# A nanobody against a Fis family transcriptional regulator

An arginine stood out from a helix of the target, a Fis family transcriptional regulator from Actinomycetes, and the starting nanobody gathered the acidic side chains of its CDR2 around it. CDR3 lay over a neighbouring patch of tyrosine and leucines. Every structure described here, and every gain, loss or tie in binding, was computed rather than measured.

Target sequence: MPSTLSDSDRTLLDFEARAPRSLGAKEESIRQELGLTPTRYYQRLNLLLESPDALAYAPQLVRRLRALRERG

Starting binder: QVQLVESGGGLVQPGGSLRLSCAASGFKMKDYAMTWVRQAPGKGPEWIADIEDGESRYRDDSTKGRFTISRDNAKNTLYLQMTSLKPEDTALYYCTALHDYDRRYFLTRSYRGPGTQVTVSS

Backbone model:
Amino acid sequence: MPSTLSDSDRTLLDFEARAPRSLGAKEESIRQELGLTPTRYYQRLNLLLESPDALAYAPQLVRRLRALRERG
Amino acid sequence: QVQLVESGGGLVQPGGSLRLSCAASGFKMKDYAMTWVRQAPGKGPEWIADIEDGESRYRDDSTKGRFTISRDNAKNTLYLQMTSLKPEDTALYYCTALHDYDRRYFLTRSYRGPGTQVTVSS
């Protein structure tokens, strides 16, 4: 069922879509705006990339991040 | 040999309680961010709760009101106390330990256990 995406999951996806490109600025914003360590942020977002609900919610973002992960 | 082994799942009636355990060997759990994840058949995985440096975080208010994550570093064991269980909590529950990530490529690597099944049904 497509109801597995929480409000916090959507917040992470929305943040990633608008995040600064500088890793330093991005991680500062993760701490200040989301109240998360970068460890928690990346761990949760990587899990979301496996979710069909996340793909449905933000298809261009999820496809871009999956492609980026494949390069690594 | 790194290993995570979950236990404590089972069949329970709606409203019931379960305590899940995740025993670690081959590494010291205190050095890692630990996470409980659940996955029902045909669905994506769901992050449920994590603990890092003694600070616990939960997926949402409903989870925080019913579930408690904790760990005992001396026993090298992570716990998930679940109460007021609902049929929608039915899933395979497993724990993960994040041991590496590369921010440039969105790459994370985690140790993971085989999971323990939780089934909430009348």
């Amino acid at each position: 069922m497509p109801s597995t995406l929480s409000d916090s999951d959507r917040t992470l996806l929305d943040f990633e879509a608008r995040a600064p490109r500088s890793l330093g600025a991005k991680e500062e914003s993760i701490r200040q705006e989301l109240g998360l360590t970068p460890t928690r942020y990346y761990q949760r977002l990587n899990l979301l990339l496996e979710s069909p609900d996340a793909l449905a919610y933000a298809p261009q973002l999820v496809r871009r991040l999956r492609a980026l992960r494949e390069r690594g | 040999q790194v290993q995570l082994v979950e236990s404590g799942g089972g069949l329970v009636q709606p409203g019931g309680s379960l305590r899940l355990s995740c025993a670690a060997s081959g590494f010291k759990m205190k050095d890692y961010a630990m996470t409980w994840v659940r996955q029902a058949p045909g669905k994506g995985p769901e992050w449920i709760a994590d603990i890092e440096d003694g600070e616990s975080r939960y997926r949402d208010d409903s989870t925080k009101g019913r579930f408690t994550i904790s760990r005992d570093n001396a026993k090298n064991t992570l716990y998930l106390q679940m109460t007021s269980l609902k049929p929608e909590d039915t899933a395979l529950y497993y724990c993960t330990a994040l041991h590496d990530y590369d921010r440039r490529y969105f790459l994370t690597r985690s140790y993971r256990g085989p999971g323990t099944q939780v089934t909430v049904s009348s």

Residues are numbered sequentially along each chain, without an antibody scheme, making that target arginine Arg40. All swaps were made in the binder, and each trial was compared with the parent, the best design up to that point.

Trial 1. D50Q, Y101L, Y105V and F106Y were made together. Binder Asp50 had formed salt bridges with target Arg40 and Arg44, while the aromatic residues met a stretch of the target including Tyr42, Leu65 and Arg69. The mutant was classed, by prediction, as strongly affinity-reducing. No reliable pose emerged. Losing the acid may have mattered, but the swaps could not be separated.

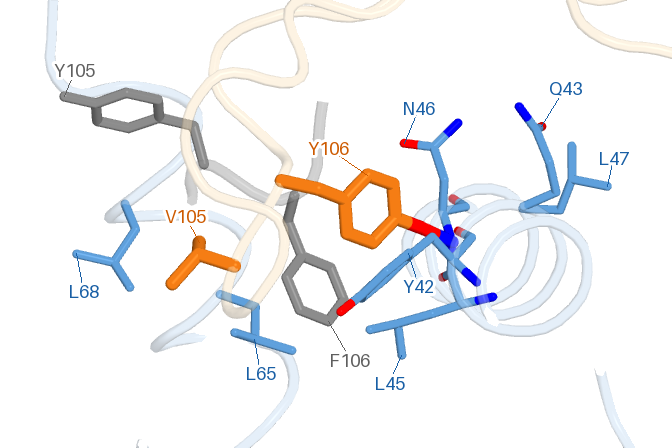
F106Y and Y105V near target Tyr42, Leu45, Leu65 and Leu68, with old side chains gray, new ones orange and target residues blue. In every panel, a dashed line is a polar contact in that particular model; the text goes by what most predictions agree on, which may be fewer bonds.

Trial 2. S110D replaced a CDR3 serine that only grazed target Gln43. The model estimated that it greatly diminished binding. The aspartate grazed the same residue, so the contacts did not explain the loss.

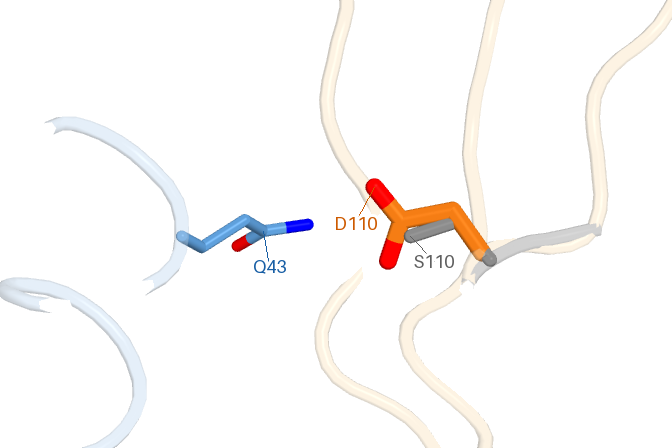
S110D beside target Gln43.

Trial 3. R57Q replaced a CDR2 arginine that hydrogen-bonded to the backbone of target Gly35 and rested on Arg40, close to the positive charges of both Arg40 and Arg44. In predicted binding, it was neither a gain nor a loss, and the parent was kept. Glutamine still lay against target Arg40 and hydrogen-bonded to Arg44. This bond and reduced repulsion may have offset the lost backbone bond.

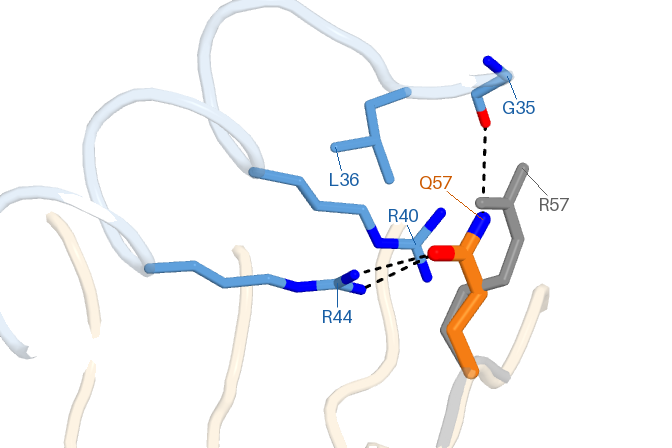
R57Q among target Gly35, Leu36, Arg40 and Arg44.

Trial 4. E52M removed a CDR2 glutamate that hydrogen-bonded to target Thr37 and formed a salt bridge with Arg40. Carrying it, the binder was predicted to bind far worse than the parent. Methionine only brushed those partners, and binder Thr108 lost its contact with target Asn46. A thioether presumably could not replace the charge and hydrogen bonding of a carboxylate.

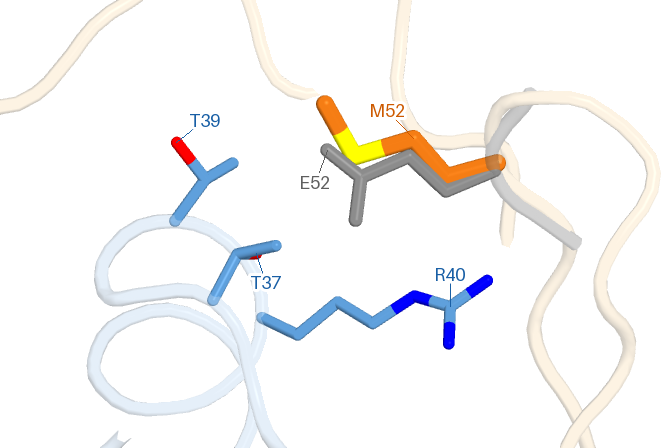
E52M near target Thr37, Thr39 and Arg40.

Trial 5. R57W put tryptophan in place of the arginine that met target Gly35 and Arg40. With it, the binder's modelled hold loosened sharply. The complex could not be placed with confidence. Since glutamine had been tolerated, the bulky ring was a likelier cause than the missing charge.

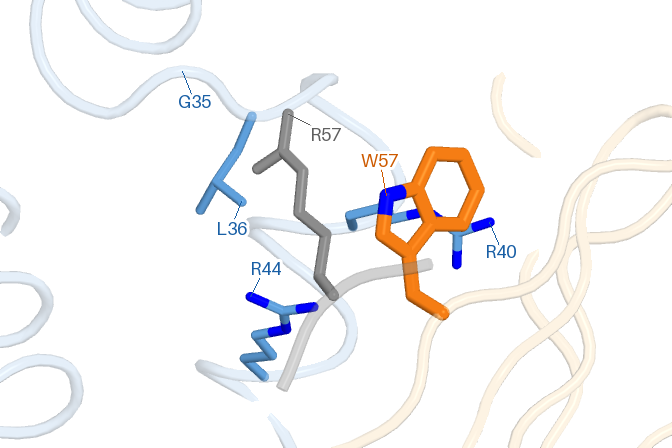
R57W among target Gly35, Leu36, Arg40 and Arg44.

Trial 6. Y101E exchanged a CDR3 tyrosine that lay against target Thr39 and Tyr42. The result was likely a poorer binder than the parent, by computation. Glutamate found no lasting partner, and the binder lost contacts with target Leu45 and Gly72, while its hydrogen bonding to Gln43 shifted from binder Thr96 to the Ala33 backbone. The acid may have unsettled the loop.

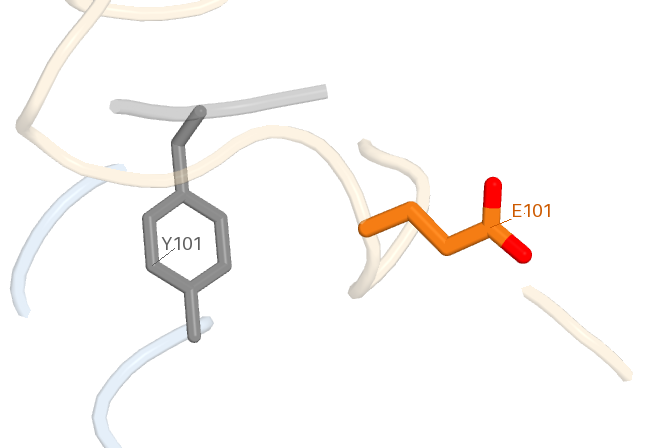
Y101E, with the old binder laid onto the new pose.

Trial 7. D50A, I51E, E55Q and R57Q altered CDR2 around target Arg40, which binder Asp50 and Glu55 had paired with, Arg57 had leaned on and Ile51 had scarcely reached. The computed classification was strongly affinity-reducing. No dependable pose was found. R57Q alone had been neutral, so suspicion fell on the other swaps, particularly those removing salt bridges.

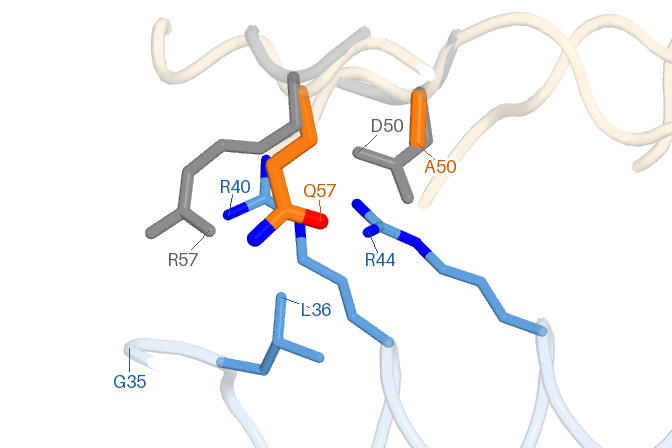
R57Q and D50A, laid onto the parent's pose, near target Gly35, Arg40 and Arg44.

Trial 8. D50E, R57M, T108N and S110A spanned two loops. Binder Asp50 and Arg57 had faced target Arg40 and Arg44, Thr108 had rested on target Tyr42 and Asn46, and Ser110 had skimmed target Gln43. The model estimated that the set severely weakened binding. The pose was uncertain, and no single swap could be blamed.

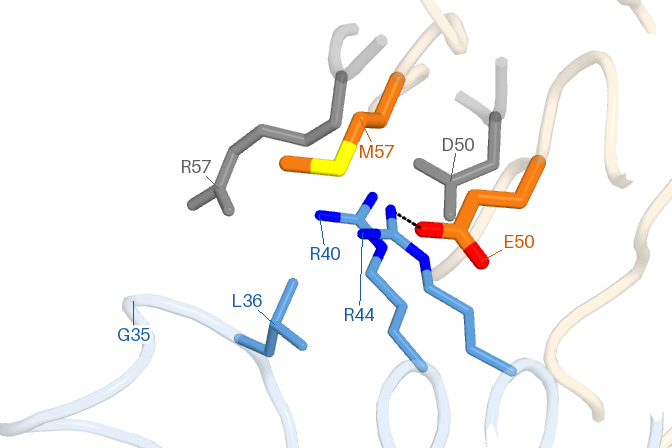
R57M and D50E near target Gly35, Arg40 and Arg44.

Trial 9. I51Q replaced the CDR2 isoleucine at the fringe of target Arg40. In predicted binding, it was a step backward. Glutamine remained just as marginal. Binder Trp47 gained contact with target Leu47, while binder Thr96 lost its hydrogen bond to target Gln43, suggesting an indirect effect on how the nanobody sat.

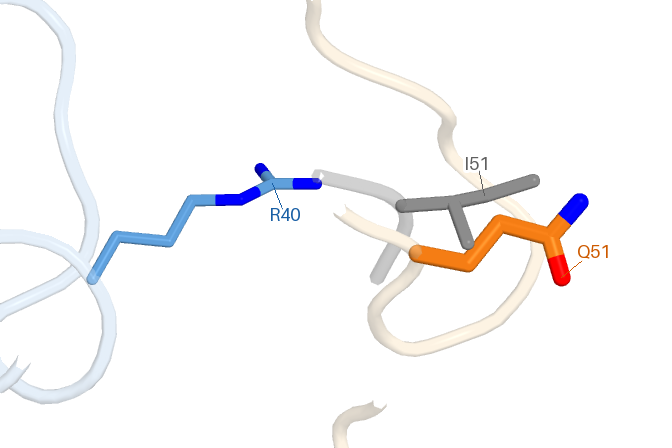
I51Q beside target Arg40.

Trial 10. T108G removed the CDR3 side chain that rested on target Tyr42 and Asn46. Carrying it, the binder was predicted to bind better, and it became the parent. Glycine made no steady contact, but binder Leu98 now met target Tyr42 and formed a backbone hydrogen bond to Gln43. Binder Thr96 and Tyr105 released target Gln43 and Gly72, respectively. A smaller, more flexible residue perhaps let the loop settle differently.

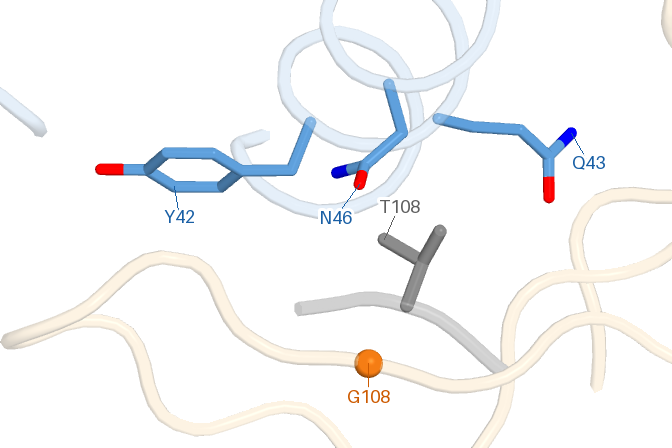
T108G near target Tyr42, Gln43 and Asn46.

Trial 11. S110D was made in the new parent, where the serine had no stable partner. The predicted hold on the target loosened greatly. Aspartate brushed target Gln43 and Asn46, and binder Leu98 lost its backbone bond, although binder Arg112 gained a salt bridge to target Glu50. The cost of partly burying an unpaired charge could explain both aspartate results.

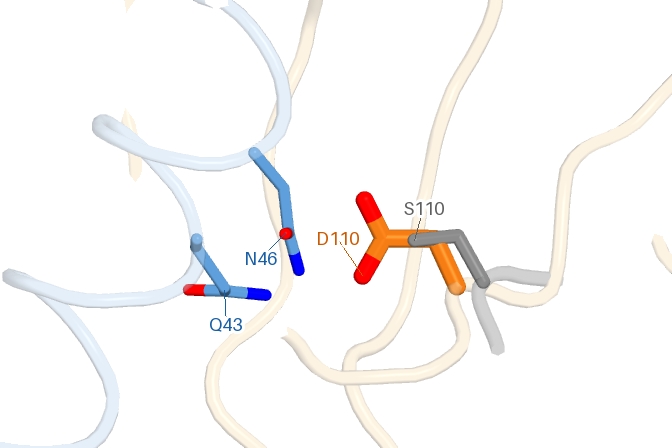
S110D near target Gln43 and Asn46.

Trial 12. T35N, R59L, A97E and R103N came together. Binder Thr35 and Ala97 had lightly touched target Gln43, while Arg59 and Arg103 formed salt bridges to target Asp9 and Glu27, respectively. The expected result was a much poorer binder. New hydrogen bonds joined Asn35 to target Gln43 and Asn103 to target Glu27, but both salt bridges vanished, as did that between binder Asp50 and target Arg44. Neutral bonds apparently did not repay the lost ion pairs.

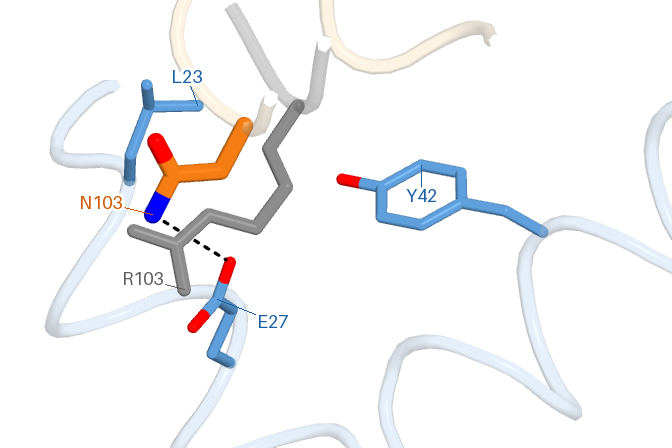
R103N near target Leu23, Glu27 and Tyr42.

Trial 13. E55W, R59L, L98Q and R103H replaced the charged partners of target Arg40, Asp9 and Glu27, along with the leucine on target Tyr42 and Gln43. Prediction classed the mutant as strongly affinity-reducing. It had no trustworthy pose, and lost charge pairing and lost nonpolar contact were both plausible causes.

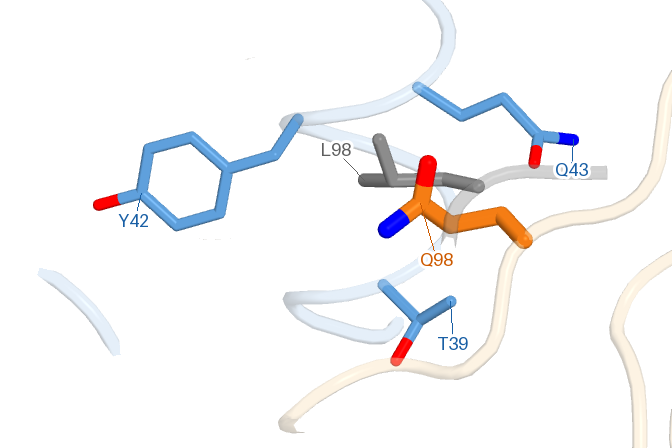
L98Q, laid onto the parent's pose, near target Thr39, Tyr42 and Gln43.

Trial 14. E55D, R57Q, R103P and F106L were combined. The first two positions had met target Arg40, Arg103 had paired with target Glu27, and Phe106 had covered target Tyr42, Leu45, Asn46, Leu49 and Leu65. The model estimated that binding diminished. Asp55 kept its salt bridge, Gln57 bonded to target Arg44, and Pro103 lay on target Leu23 and Tyr42. Leu106 reached target Tyr42, Leu65 and Leu68, and its reduced coverage may have contributed, though it was never tested alone.

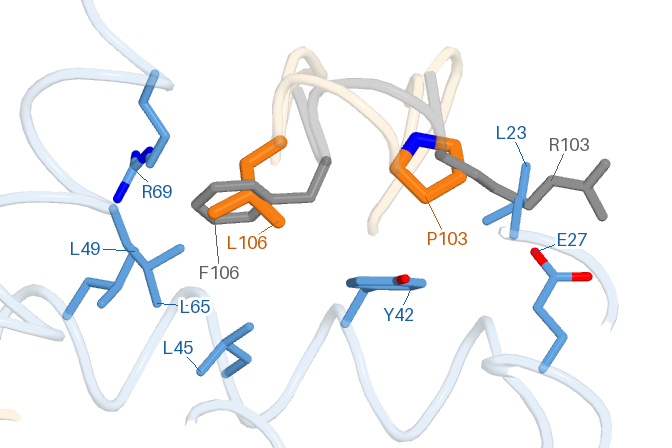
F106L and R103P near target Leu23, Glu27, Tyr42 and Leu65.

Trial 15. R59K replaced the CDR2 arginine that bonded to the backbone of target Thr4, touched Ser6 and paired with Asp9. In predicted binding, it was a step down from the parent. Lysine held none of these contacts, suggesting that charge alone could not substitute for the reach and hydrogen bonding of the guanidinium group.

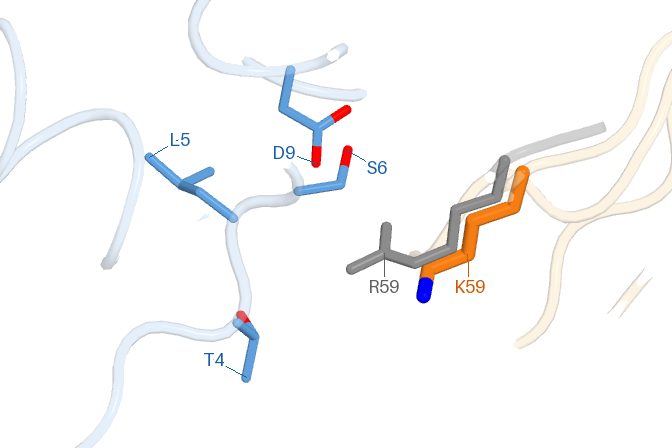
R59K near target Thr4, Leu5, Ser6 and Asp9.

Trial 16. E52D shortened the acid that linked target Thr37 and Arg40. Carrying it, the binder was expected to bind far worse than the parent. No convincing pose remained. Taken with E52M, this suggested that the position needed both the charge and the length of glutamate.

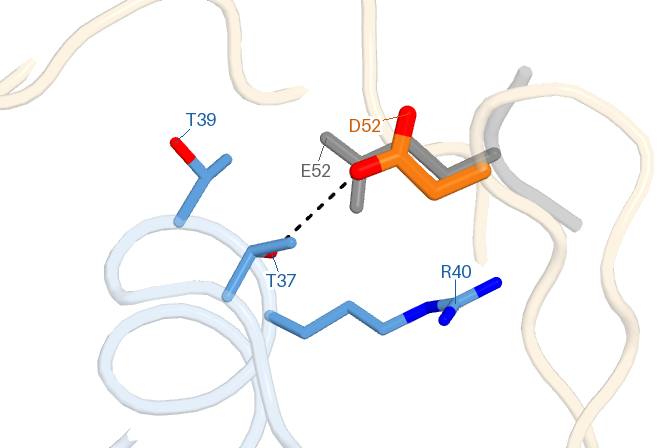
E52D near target Thr37, Thr39 and Arg40.

Trial 17. A33L, Y101K, R103P and R104F changed CDR1 and CDR3. Binder Ala33 had hardly reached target Thr39 and Arg40, while the other three met target Tyr42, Glu27 and Leu23, respectively. The modelled hold tightened, and all four swaps passed into the new parent. Leu33 settled against target Thr39, Arg40 and Gln43, Phe104 touched target Gly72, and Lys101 and Pro103 had no steady partners. Binder Tyr105 gained a bond to the backbone of target Thr39, and Thr96 replaced Leu98 in bonding to target Gln43. Leucine plausibly filled a gap, but the credit belonged to the set.

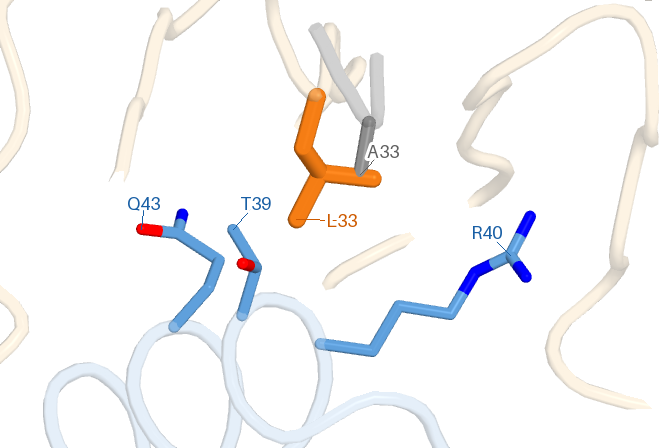
A33L near target Thr39, Arg40 and Gln43.

Trial 18. L33T, D50I, S56R and R109S replaced that leucine, the aspartate bridging target Arg40 and Arg44, a serine bordering target Arg40, and an arginine resting on target Arg69. The computed result was likely a far poorer binder. Its pose was unresolved. Removing an acid and adding a positive charge near the target's arginines probably contributed.

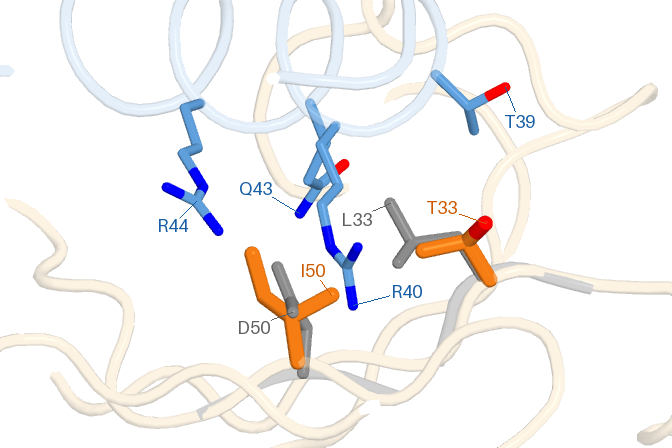
L33T and D50I, laid onto the parent's pose, near target Thr39, Arg40, Gln43 and Arg44.

Trial 19. R57Q again replaced the arginine touching target Gly35 and Arg40. The predicted classification was roughly affinity-neutral, and the parent stayed. Glutamine once more lay on target Arg40 and bonded to Arg44, apparently an even trade in this background too.

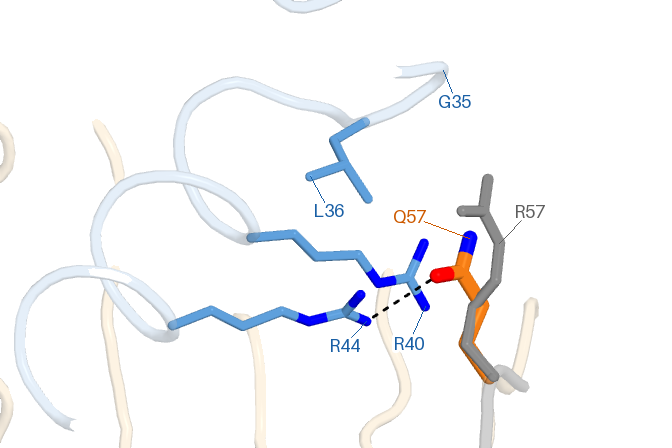
R57Q among target Gly35, Leu36, Arg40 and Arg44.

The best design came from trial 17 and carried A33L, Y101K, R103P, R104F and T108G. It was predicted to bind far better than the starting nanobody, with a confidently modelled interface.

Final binder: QVQLVESGGGLVQPGGSLRLSCAASGFKMKDYLMTWVRQAPGKGPEWIADIEDGESRYRDDSTKGRFTISRDNAKNTLYLQMTSLKPEDTALYYCTALHDKDPFYFLGRSYRGPGTQVTVSS

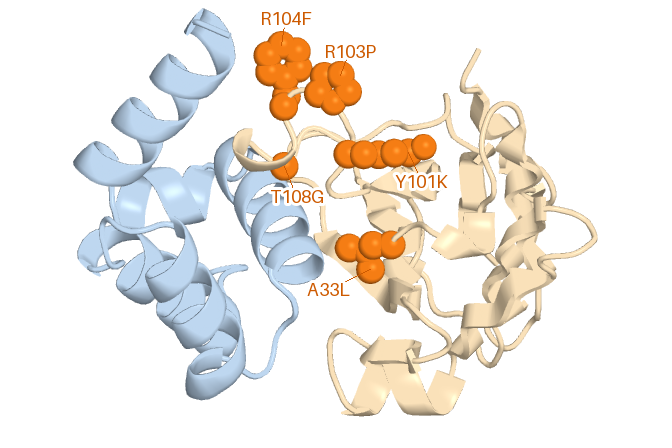
The final complex, with the target pale blue, the binder pale orange and side chains that differ from the start as orange spheres.

The predictions favored, above all, an acidic cradle for target Arg40, formed by binder Asp50, Glu52 and Glu55, with Asp50 also reaching target Arg44. The evidence was clearest for glutamate at position 52, since the other acids were changed only in combination. Nearby, the binder did best with isoleucine at 51 and accepted arginine or glutamine at 57. Arginine was preferred to lysine at 59, although it was not among the final contacts.

Beside this cradle, the favored design placed Leu33 and Leu98 against target Thr39 and Gln43, the rings of Tyr105 and Phe106 on target Tyr42, and nonpolar framework residues on target Leu47. Binder Thr96 and Ser110 offered small polar groups to target Gln43, and Gly108 bonded through its backbone to target Asn46. The predictions argued against stripping or shifting the reach of the acid at 52, against combinations that removed its acidic neighbours, and against tryptophan at 57, glutamate at 101 or aspartate at 110.